# Side-chain requirements for a minibinder against a PadR family regulator

The site on this bacterial PadR family transcriptional regulator poses a mixed chemical problem. Exposed tyrosines lie beside glycines, which leave the backbone open to approach, while flexible arginines border the surface. A binder must cover the nonpolar patches while compensating polar groups for the water it displaces. Here an 81-residue minibinder meets the site with two helices.

Target sequence: MGRRTPDLGRFTDVALLVLVSLAEGDKHGYRMIQDIEEFSGTSLEPGTLYGALMRLEERGWIEALPSDERRRPYRITPQGVDALREQLATLRRIEETGSRRARPSWGVA

Starting binder sequence: PSEEEKRFAAIFEDLLIERIDKIFQERAPKAYARAKRELGGGATPEEIAKRFDEITGPQYKEQISKDIAAILEKAIEKFLQ

This is the structural model for those sequences.
């Protein structure tokens, strides 16, 4: 279970990873970093995460929730869910195509 | 570890994470604005993120070091409830 393929780069778009994490449930920044590392193997620095959060919030795909406890969790919006589903559908097609082409068309291997 | 040790560790971790998130929320907007201002309009997201981390990293270390005893005492208090 390789949690890292560091040079595969842009396939692990930070914005996509954040949306996947928030689709599971509202959470704070540190919890997002932990969750993303667990499911994707990508280690995020706080600055990278914060930049992605700002861009996603500007697009309306996530929102910061009010907090009386000095902690502000983020929530994925319906528009963010729609964007996530569209991107996942594209990735599914890519995965299916790549798996077919990498299958042992060389025969029995 | 014992069930009691697991329970204490969970309480402590939760309090520590709450403190880290609080520091992040208090400091991140200013650090991000400062990083953007220092680097100018041509900076890449990666450059901004790096500068952000350079600004905030010492702040986490300093503040958590000051708070650790209080965090531990509160964890003990909650554990003994």
């Amino acid at each position: 279970m390789g949690r890292r393929t560091p040079d595969l780069g842009r396939f692990t778009d930070v914005a996509l990873l954040v949306l996947v994490s928030l689709a599971e449930g509202d959470k704070h920044g540190y919890r997002m970093i932990q969750d993303i590392e667990e499911f994707s193997g990508t280690s995020l620095e706080p600055g990278t995460l914060y930049g992605a959060l700002m861009r996603l919030e500007e697009r309306g795909w996530i929102e910061a929730l009010p907090s009386d406890e000095r902690r502000r969790p983020y929530r994925i919006t319906p528009q963010g869910v729609d964007a996530l589903r569209e991107q996942l559908a594209t990735l599914r097609r890519i995965e299916e195509t790549g798996s077919r082409r990498a299958r042992p068309s060389w025969g029995v291997a | 570890p014992s069930e009691e040790e697991k329970r204490f560790a969970a309480i402590f971790e939760d309090l520590l994470i709450e403190r880290i998130d609080k520091i992040f929320q208090e400091r991140a907007p200013k650090a991000y604005a400062r990083a953007k201002r220092e680097l100018g309009g041509g900076a890449t997201p990666e450059e901004i993120a790096k500068r952000f981390d350079e600004i905030t990293g010492p702040q986490y270390k300093e503040q958590i070091s000051k708070d650790i005893a209080a965090i531990l005492e509160k964890a003990i208090e909650k554990f003994l409830q």

All structures and binding outcomes here come from computational prediction, with none measured. Each candidate is made from the best design so far and compared with it. Swaps always refer to the binder.

## The arginine loop and the surface around target Gly47

The first candidate combines Q25A and Y32F on helix 1. Binder Gln25 lies against target Arg71 and Arg72 and hydrogen-bonds to the latter's backbone, while binder Tyr32 rests on target Tyr50 and Met54. The candidate is predicted to bind more weakly and is set aside. Both swaps remove polar groups, but without a reliable model of the complex, neither can be singled out.

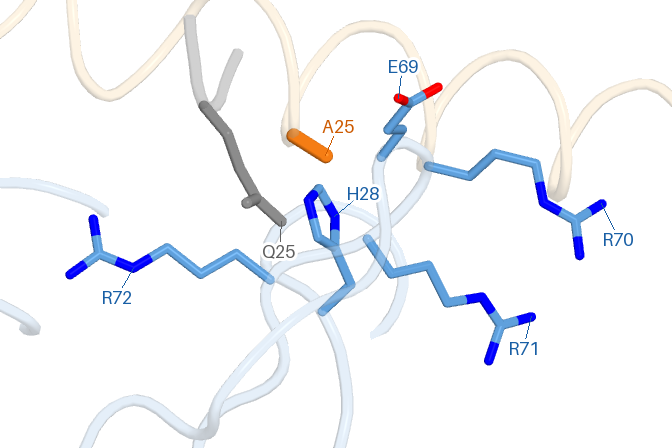
Q25A near target Arg71 and Arg72, with the old side chain in gray, the new one in orange and target residues in blue. Dashes in these pictures mark polar contacts in a single prediction; the text counts only contacts that most of the models share.

Q25A next appears with A49E, which replaces a helix 2 alanine lying against target Gly47. Predicted binding is again weaker than for the start. The binder's placement is uncertain, although glutamate might be hard to fit so near the target's backbone.

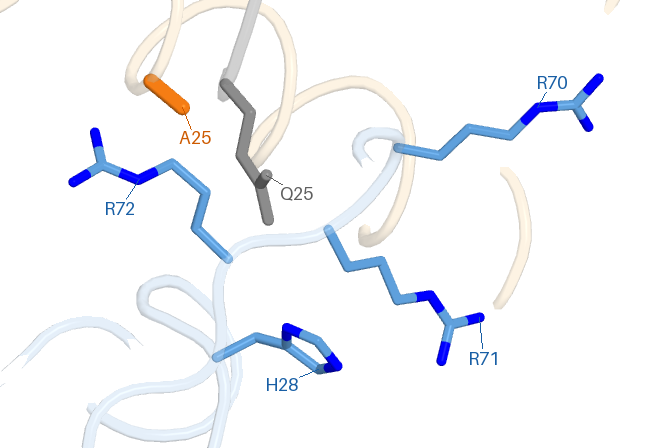
Q25A beside target His28, Arg70, Arg71 and Arg72.

E13F and D53L make two acidic positions hydrophobic. Binder Glu13 only grazes target Gln34, whereas binder Asp53 hydrogen-bonds to the backbone of target Gly47, close to the like charge of target Glu45. This pair is predicted to bind far more weakly, and no dependable arrangement emerges. Leucine's side chain cannot supply that hydrogen bond, which may contribute.

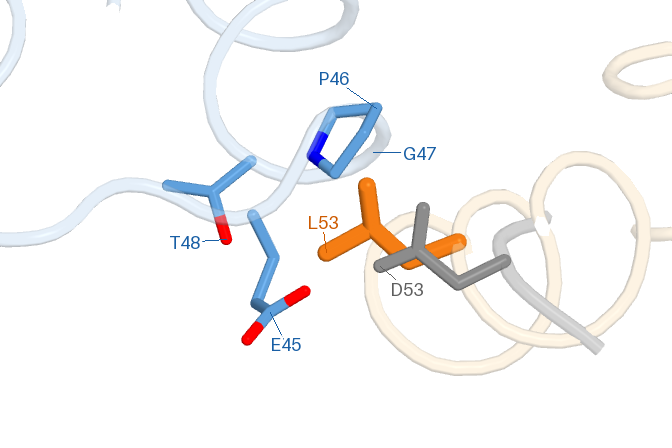
D53L, overlaid on the earlier pose, near target Glu45 and Gly47.

F52L and D53Y change the same aspartate and its neighbour Phe52, whose ring covers target Pro46, Gly47 and Tyr50. Much weaker binding is predicted, so the start remains the best design so far. The new contacts are unresolved, but the swaps plausibly disturb both the broad ring contact and the adjacent hydrogen bond.

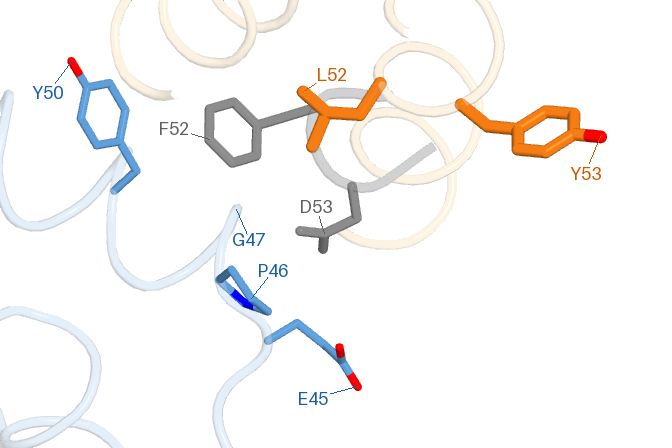
F52L and D53Y, overlaid on the earlier pose, with target Pro46, Gly47 and Tyr50.

Another candidate joins I20M, at a position touching target Tyr30, to Q25A, at the glutamine that reaches the target's arginine loop. It is predicted to bind far more tightly, and both swaps are carried forward. Binder Met20 still meets target Tyr30, and binder Ala25 touches only target Arg71. Nearby, binder Asp21 gains a hydrogen bond to the backbone of target Gly29, and binder Phe24 settles against target Gly29 and Tyr30. A flexible methionine and a small alanine may together let helix 1 seat better, outweighing the glutamine's lost hydrogen bond.

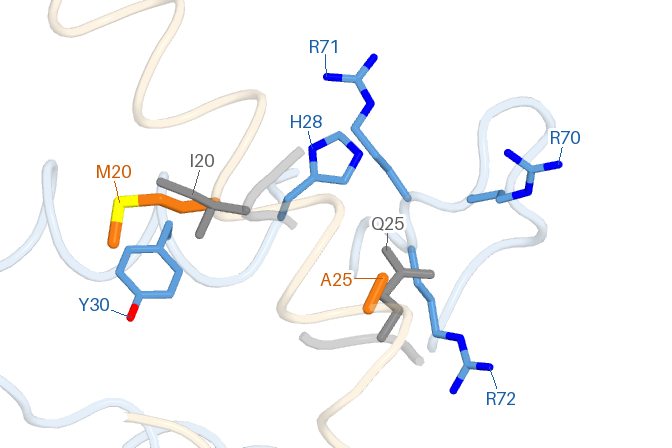
I20M and Q25A with target Tyr30, Arg71 and Arg72.

M20I returns the methionine on target Tyr30 to isoleucine, while D53F replaces the aspartate bonded to target Gly47. The prediction is for much weaker binding, with no trustworthy geometry. The pair may undo the seating of helix 1 while depriving helix 2 of a polar anchor.

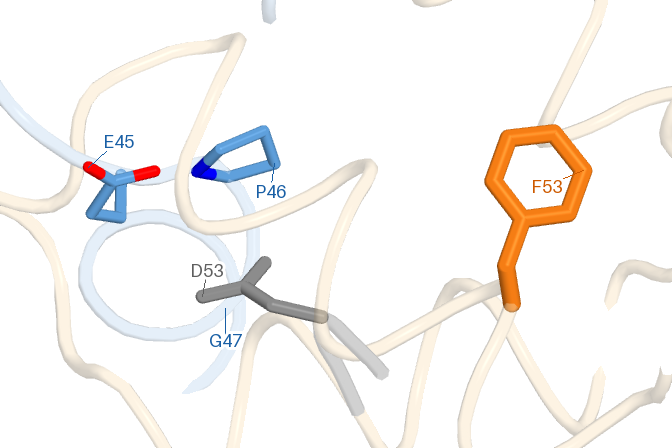
D53F, overlaid on the earlier pose, beside target Glu45, Pro46 and Gly47.

In the best design so far, binder Glu13 hydrogen-bonds to target Gln34. E13S shortens it, and F52D exchanges the ring over target Pro46, Gly47 and Tyr50 for a carboxylate. This candidate is predicted to bind far more weakly and cannot be placed with confidence. Burying a charge on that largely nonpolar patch would probably be costly, though the serine may also matter.

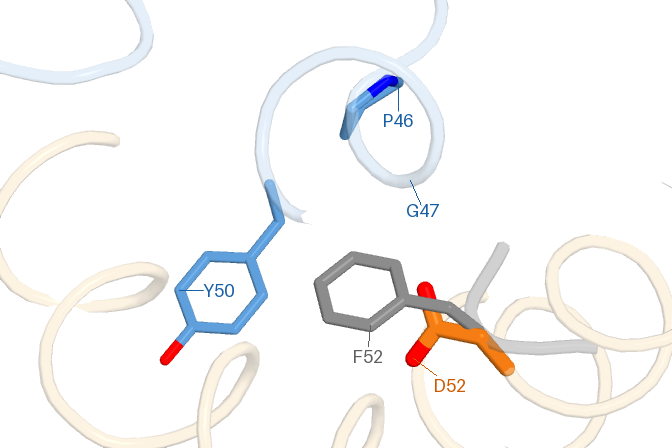
F52D, overlaid on the earlier pose, with target Pro46, Gly47 and Tyr50.

E18V replaces a glutamate that forms a salt bridge with target Arg71, and A49L enlarges the alanine facing target Gly47. Predicted binding weakens sharply. No reliable complex shows why, but leucine could hold helix 2 away from a surface that alanine approaches closely.

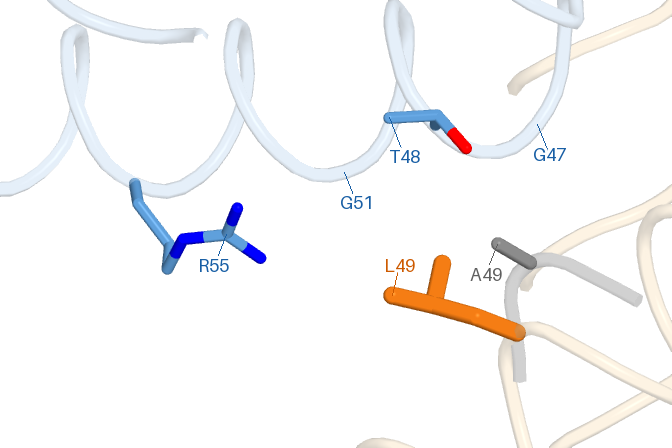
A49L, overlaid on the earlier pose, near target Gly47, Thr48 and Gly51.

E13S and D53S put serines in place of the binder's hydrogen-bond partners for target Gln34 and Gly47. Together they are predicted to make binding much weaker, and the binder's position becomes uncertain. Serine can form hydrogen bonds, but it may be too short to make these ones.

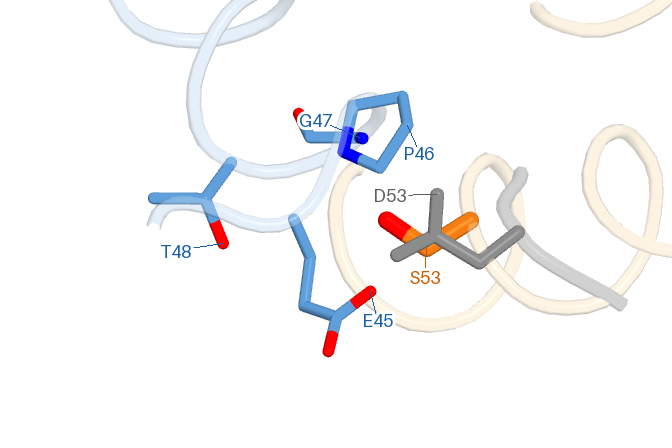
D53S, overlaid on the earlier pose, near target Glu45 and Gly47.

## The charged rim and the tyrosine patches

K22E reverses the charge of a lysine lying against target Arg71, and T56F enlarges a helix 2 threonine that has no consistent target contact. The candidate is predicted to bind more tightly and becomes the best design so far. Binder Glu22 lies along target Arg70 and Arg71, forming a salt bridge with the former, and binder Phe56 reaches target Pro46. Binder Asp21 also gains contact with target Arg71, while binder Tyr60 eases off target Tyr30. Better charge pairing and added nonpolar coverage are both plausible causes, and their shares cannot be separated.

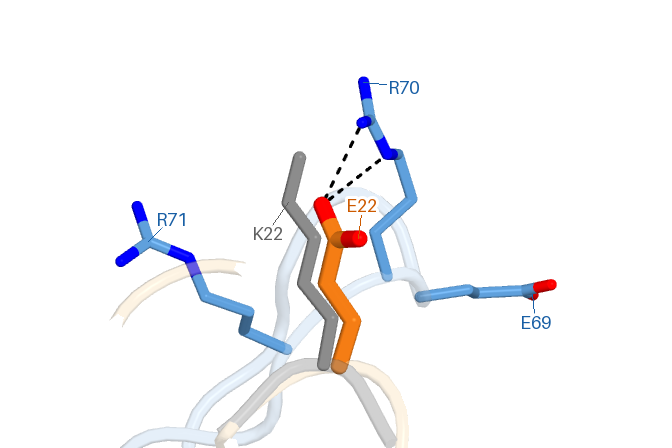
K22E beside target Glu69, Arg70 and Arg71.

D21L and E22Y replace neighbouring acids. Binder Asp21 sits among target His28, Tyr30 and Arg71 and hydrogen-bonds to the tyrosine's backbone, while binder Glu22 pairs with target Arg70. Far weaker binding is predicted, without a credible bound structure. Losing a backbone hydrogen bond and a salt bridge at once is a likely explanation.

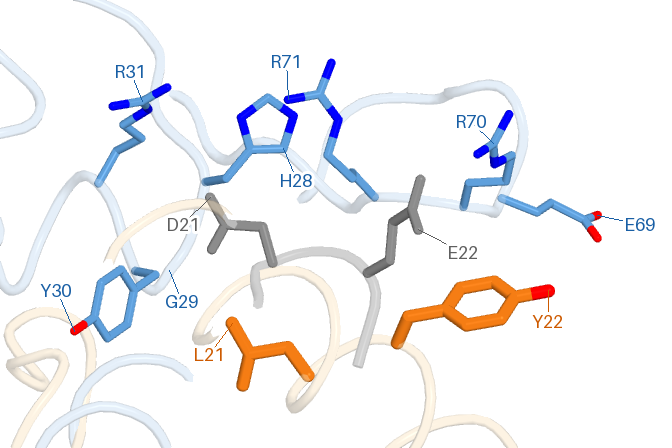
D21L and E22Y, overlaid on the earlier pose, with target His28, Tyr30, Arg70 and Arg71.

On helix 2, P45E changes a proline touching target Arg55, and F52I changes the ring spanning target Pro46, Gly47 and Tyr50. This candidate is predicted to bind more weakly. The binder's new Glu45 forms a salt bridge with target Arg55, but its Ile52 reaches only target Gly47, and its Ala49 loses contact with that glycine. The smaller footprint may cost more than the salt bridge and some new packing nearby return.

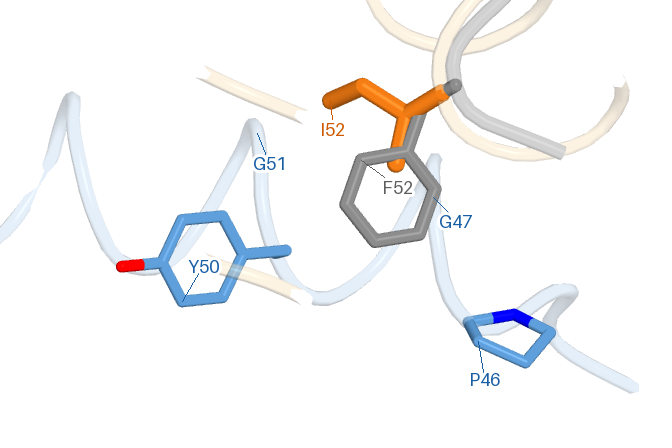
F52I against target Pro46, Gly47 and Tyr50.

Y32R and Y60L exchange two binder tyrosines, the first resting on target Tyr50 and Met54, the second just brushing target Tyr30. The result is predicted to bind much more weakly and is not kept. Both new side chains retain the old partners, so the contacts do not explain the loss. A charged arginine may simply suit the tyrosine and methionine surface less well than an aromatic ring does.

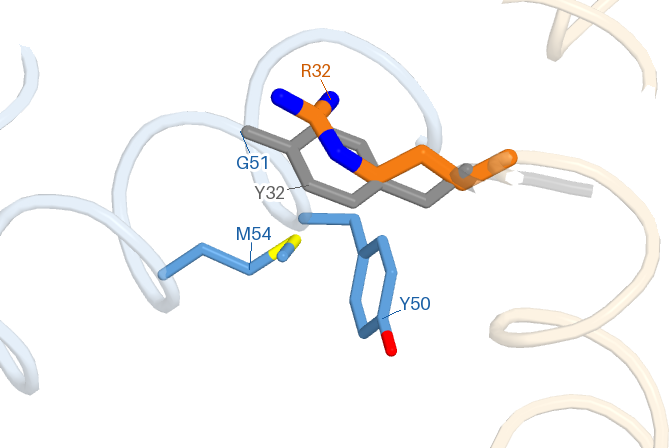
Y32R near target Tyr50, Gly51 and Met54.

Y60L is then paired with E18K, a charge reversal at a glutamate that now simply leans on target Arg71. Tighter binding is predicted, and both swaps enter the best design so far. Binder Lys18 still touches that arginine, and binder Leu60 remains at the fringe of target Tyr30. Elsewhere, binder Asp21 adds a hydrogen bond to the backbone of target Arg31, and binder Phe56 extends to target Tyr30. Lysine beside arginine offers no obvious attraction, so a small shift in seating is the likelier reason. The tolerance of Y60L here also suggests that Y32R drove the preceding loss.

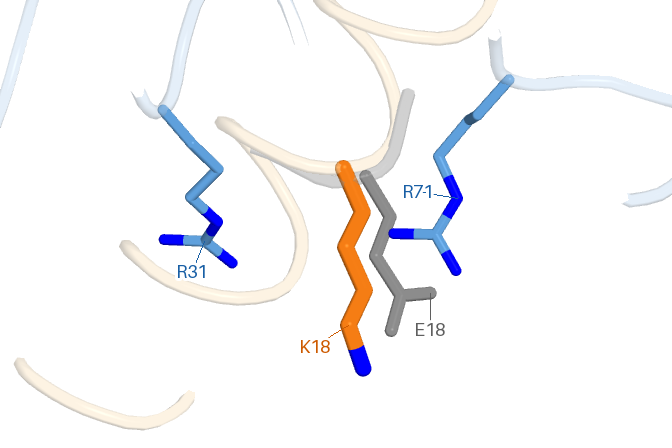
E18K with target Arg31 and Arg71.

## The backbone sites and their neighbours

Binder Asp21 now hydrogen-bonds to the backbone of target Gly29, Tyr30 and Arg31. D21N turns it into an amide, while D53M replaces the aspartate bonded to target Gly47. The candidate is predicted to bind far more weakly, and its contacts cannot be assigned reliably. Backbone NH groups at the start of a helix suit a carboxylate, and asparagine may satisfy them less well, but the loss of binder Asp53 could also account for the result.

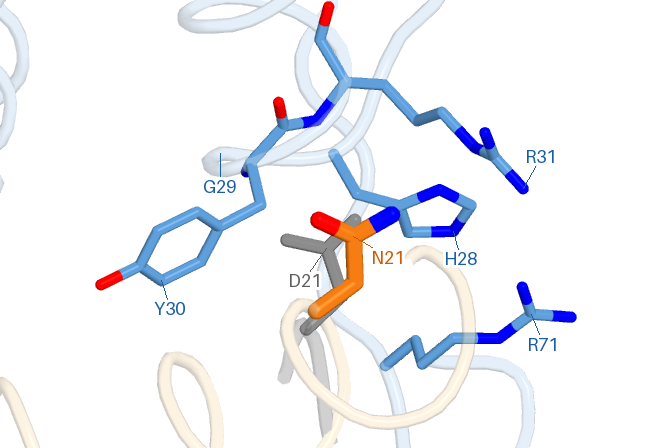
D21N, overlaid on the earlier pose, beside target Gly29, Tyr30 and Arg31.

D21H alters the same helix 1 aspartate, and F52L the ring on target Pro46, Gly47 and Tyr50. Here too, predicted binding is much weaker. Binder His21 touches target Tyr30 and hydrogen-bonds to target Tyr50, abandoning the backbone, while binder Leu52 meets only target Gly47. Some contacts form elsewhere, but binder Asp14 loses its salt bridge to target Arg31, and binder Glu13 its hydrogen bond to target Gln34. The pattern suggests that helix 1 shifts while helix 2 loses coverage.

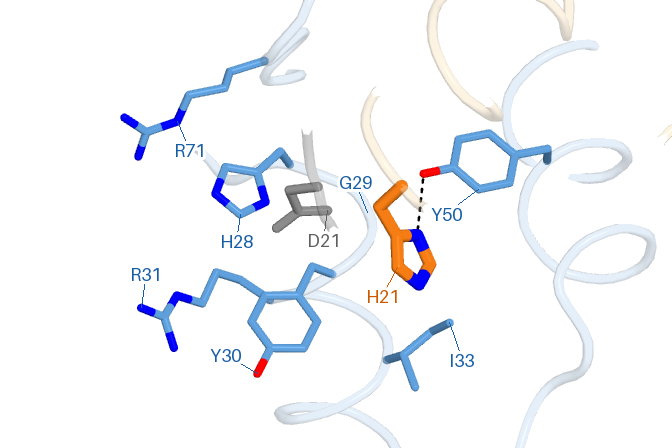
D21H among target Gly29, Tyr30, Arg31 and Tyr50.

D53N neutralizes the aspartate that bonds to target Gly47 near target Glu45, and I76K changes a helix 2 residue with no lasting target contact. Predicted binding is about the same, so the best design so far stands. Binder Asn53 keeps the backbone hydrogen bond and adds one to target Glu45, while binder Lys76 stays out of the interface. Position 53 therefore seems to need a suitably placed acceptor more than a charge, and relieving the apparent repulsion brings no evident gain.

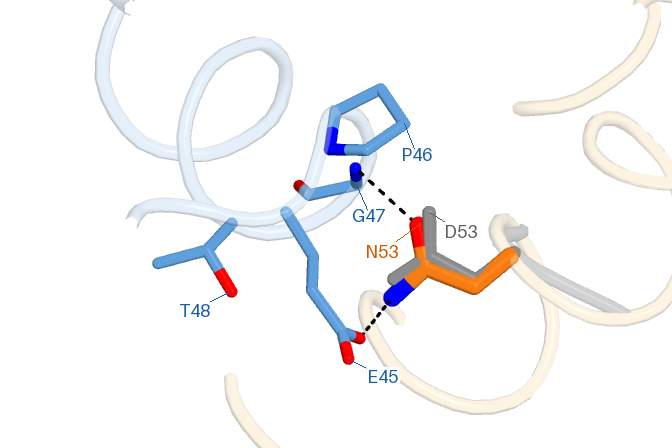
D53N beside target Glu45, Pro46 and Gly47.

M20L and A25I introduce branched side chains where binder Met20 touches target Tyr30 and binder Ala25 touches target Arg71. The pair is predicted to bind more weakly. Binder Leu20 keeps its partner, but binder Ile25 meets target His28 instead, and the binder's Lys18, Asp21 and Glu22 each lose packing against the arginine loop. Extra bulk at position 25 may push that loop away, although the leucine could share the blame.

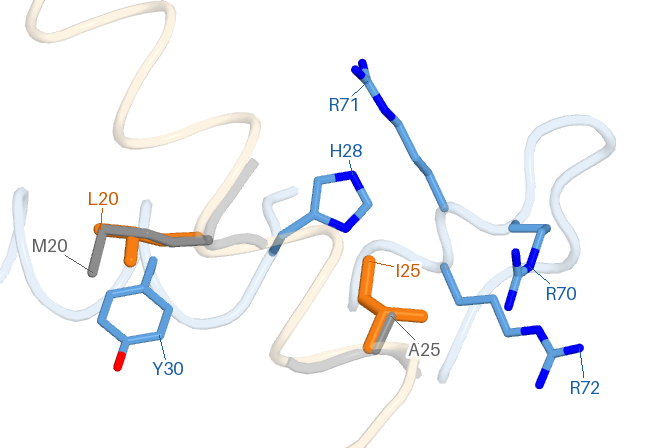
M20L and A25I with target His28, Tyr30, Arg70 and Arg71.

A28Y enlarges an alanine facing target Tyr50, and F52Q substitutes a polar amide for the ring on target Pro46, Gly47 and Tyr50. This candidate is predicted to bind far more weakly and yields no convincing complex. Crowding at the target tyrosine, lost nonpolar coverage or both could be responsible.

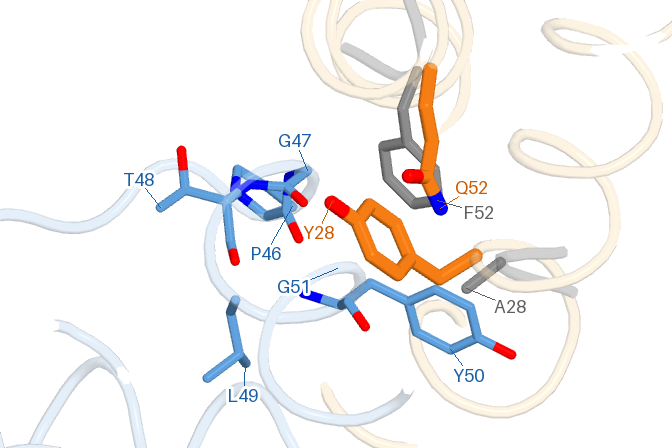
A28Y and F52Q, overlaid on the earlier pose, near target Pro46, Gly47 and Tyr50.

## The interface as a whole

The best design overall carries E18K, I20M, K22E, Q25A, T56F and Y60L. It is predicted to bind far more tightly than the start, with a confidently modelled interface.

Its sequence: PSEEEKRFAAIFEDLLIKRMDEIFAERAPKAYARAKRELGGGATPEEIAKRFDEIFGPQLKEQISKDIAAILEKAIEKFLQ

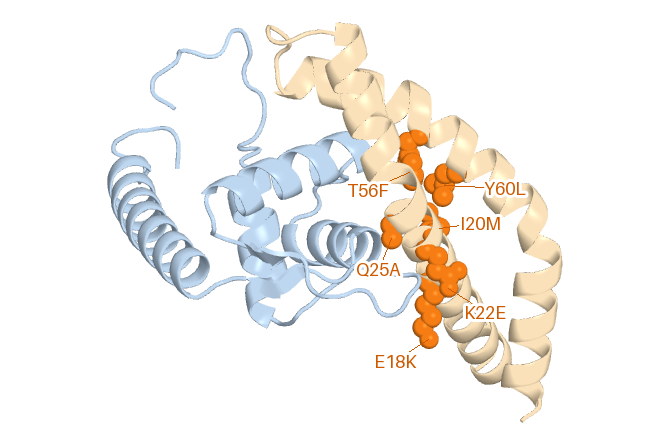
The whole complex, with the target in pale blue, the binder in pale orange and side chains that differ from the start as orange spheres.

The predictions favor a binder that hydrogen-bonds to exposed target backbone and covers the surface between those sites with nonpolar side chains. Binder Asp21 serves the backbone of target Gly29 to Arg31, and aspartate or asparagine at binder position 53 serves target Gly47. Between them, the binder's Ile17, Met20, Phe24, Phe52 and Phe56 cover the target's Tyr30, Pro46 and Tyr50, and binder Tyr32 extends this coverage to target Met54. At the rim, the favored design pairs its Asp14 and Glu22 with target Arg31 and Arg70 respectively, though its Lys18 shows that not every position near an arginine needs an acid.

The predictions also favor alanine at binder positions 25, 28 and 49, with the preference at 25 depending on the accompanying swap. They disfavor candidates that replace binder Asp21, remove the ring at 52, put arginine at 32, or give position 53 a hydrophobic, aromatic or very short side chain. Because every swap comes paired with another, these preferences are inferences, best supported at positions 21, 52 and 53, where several candidates agree.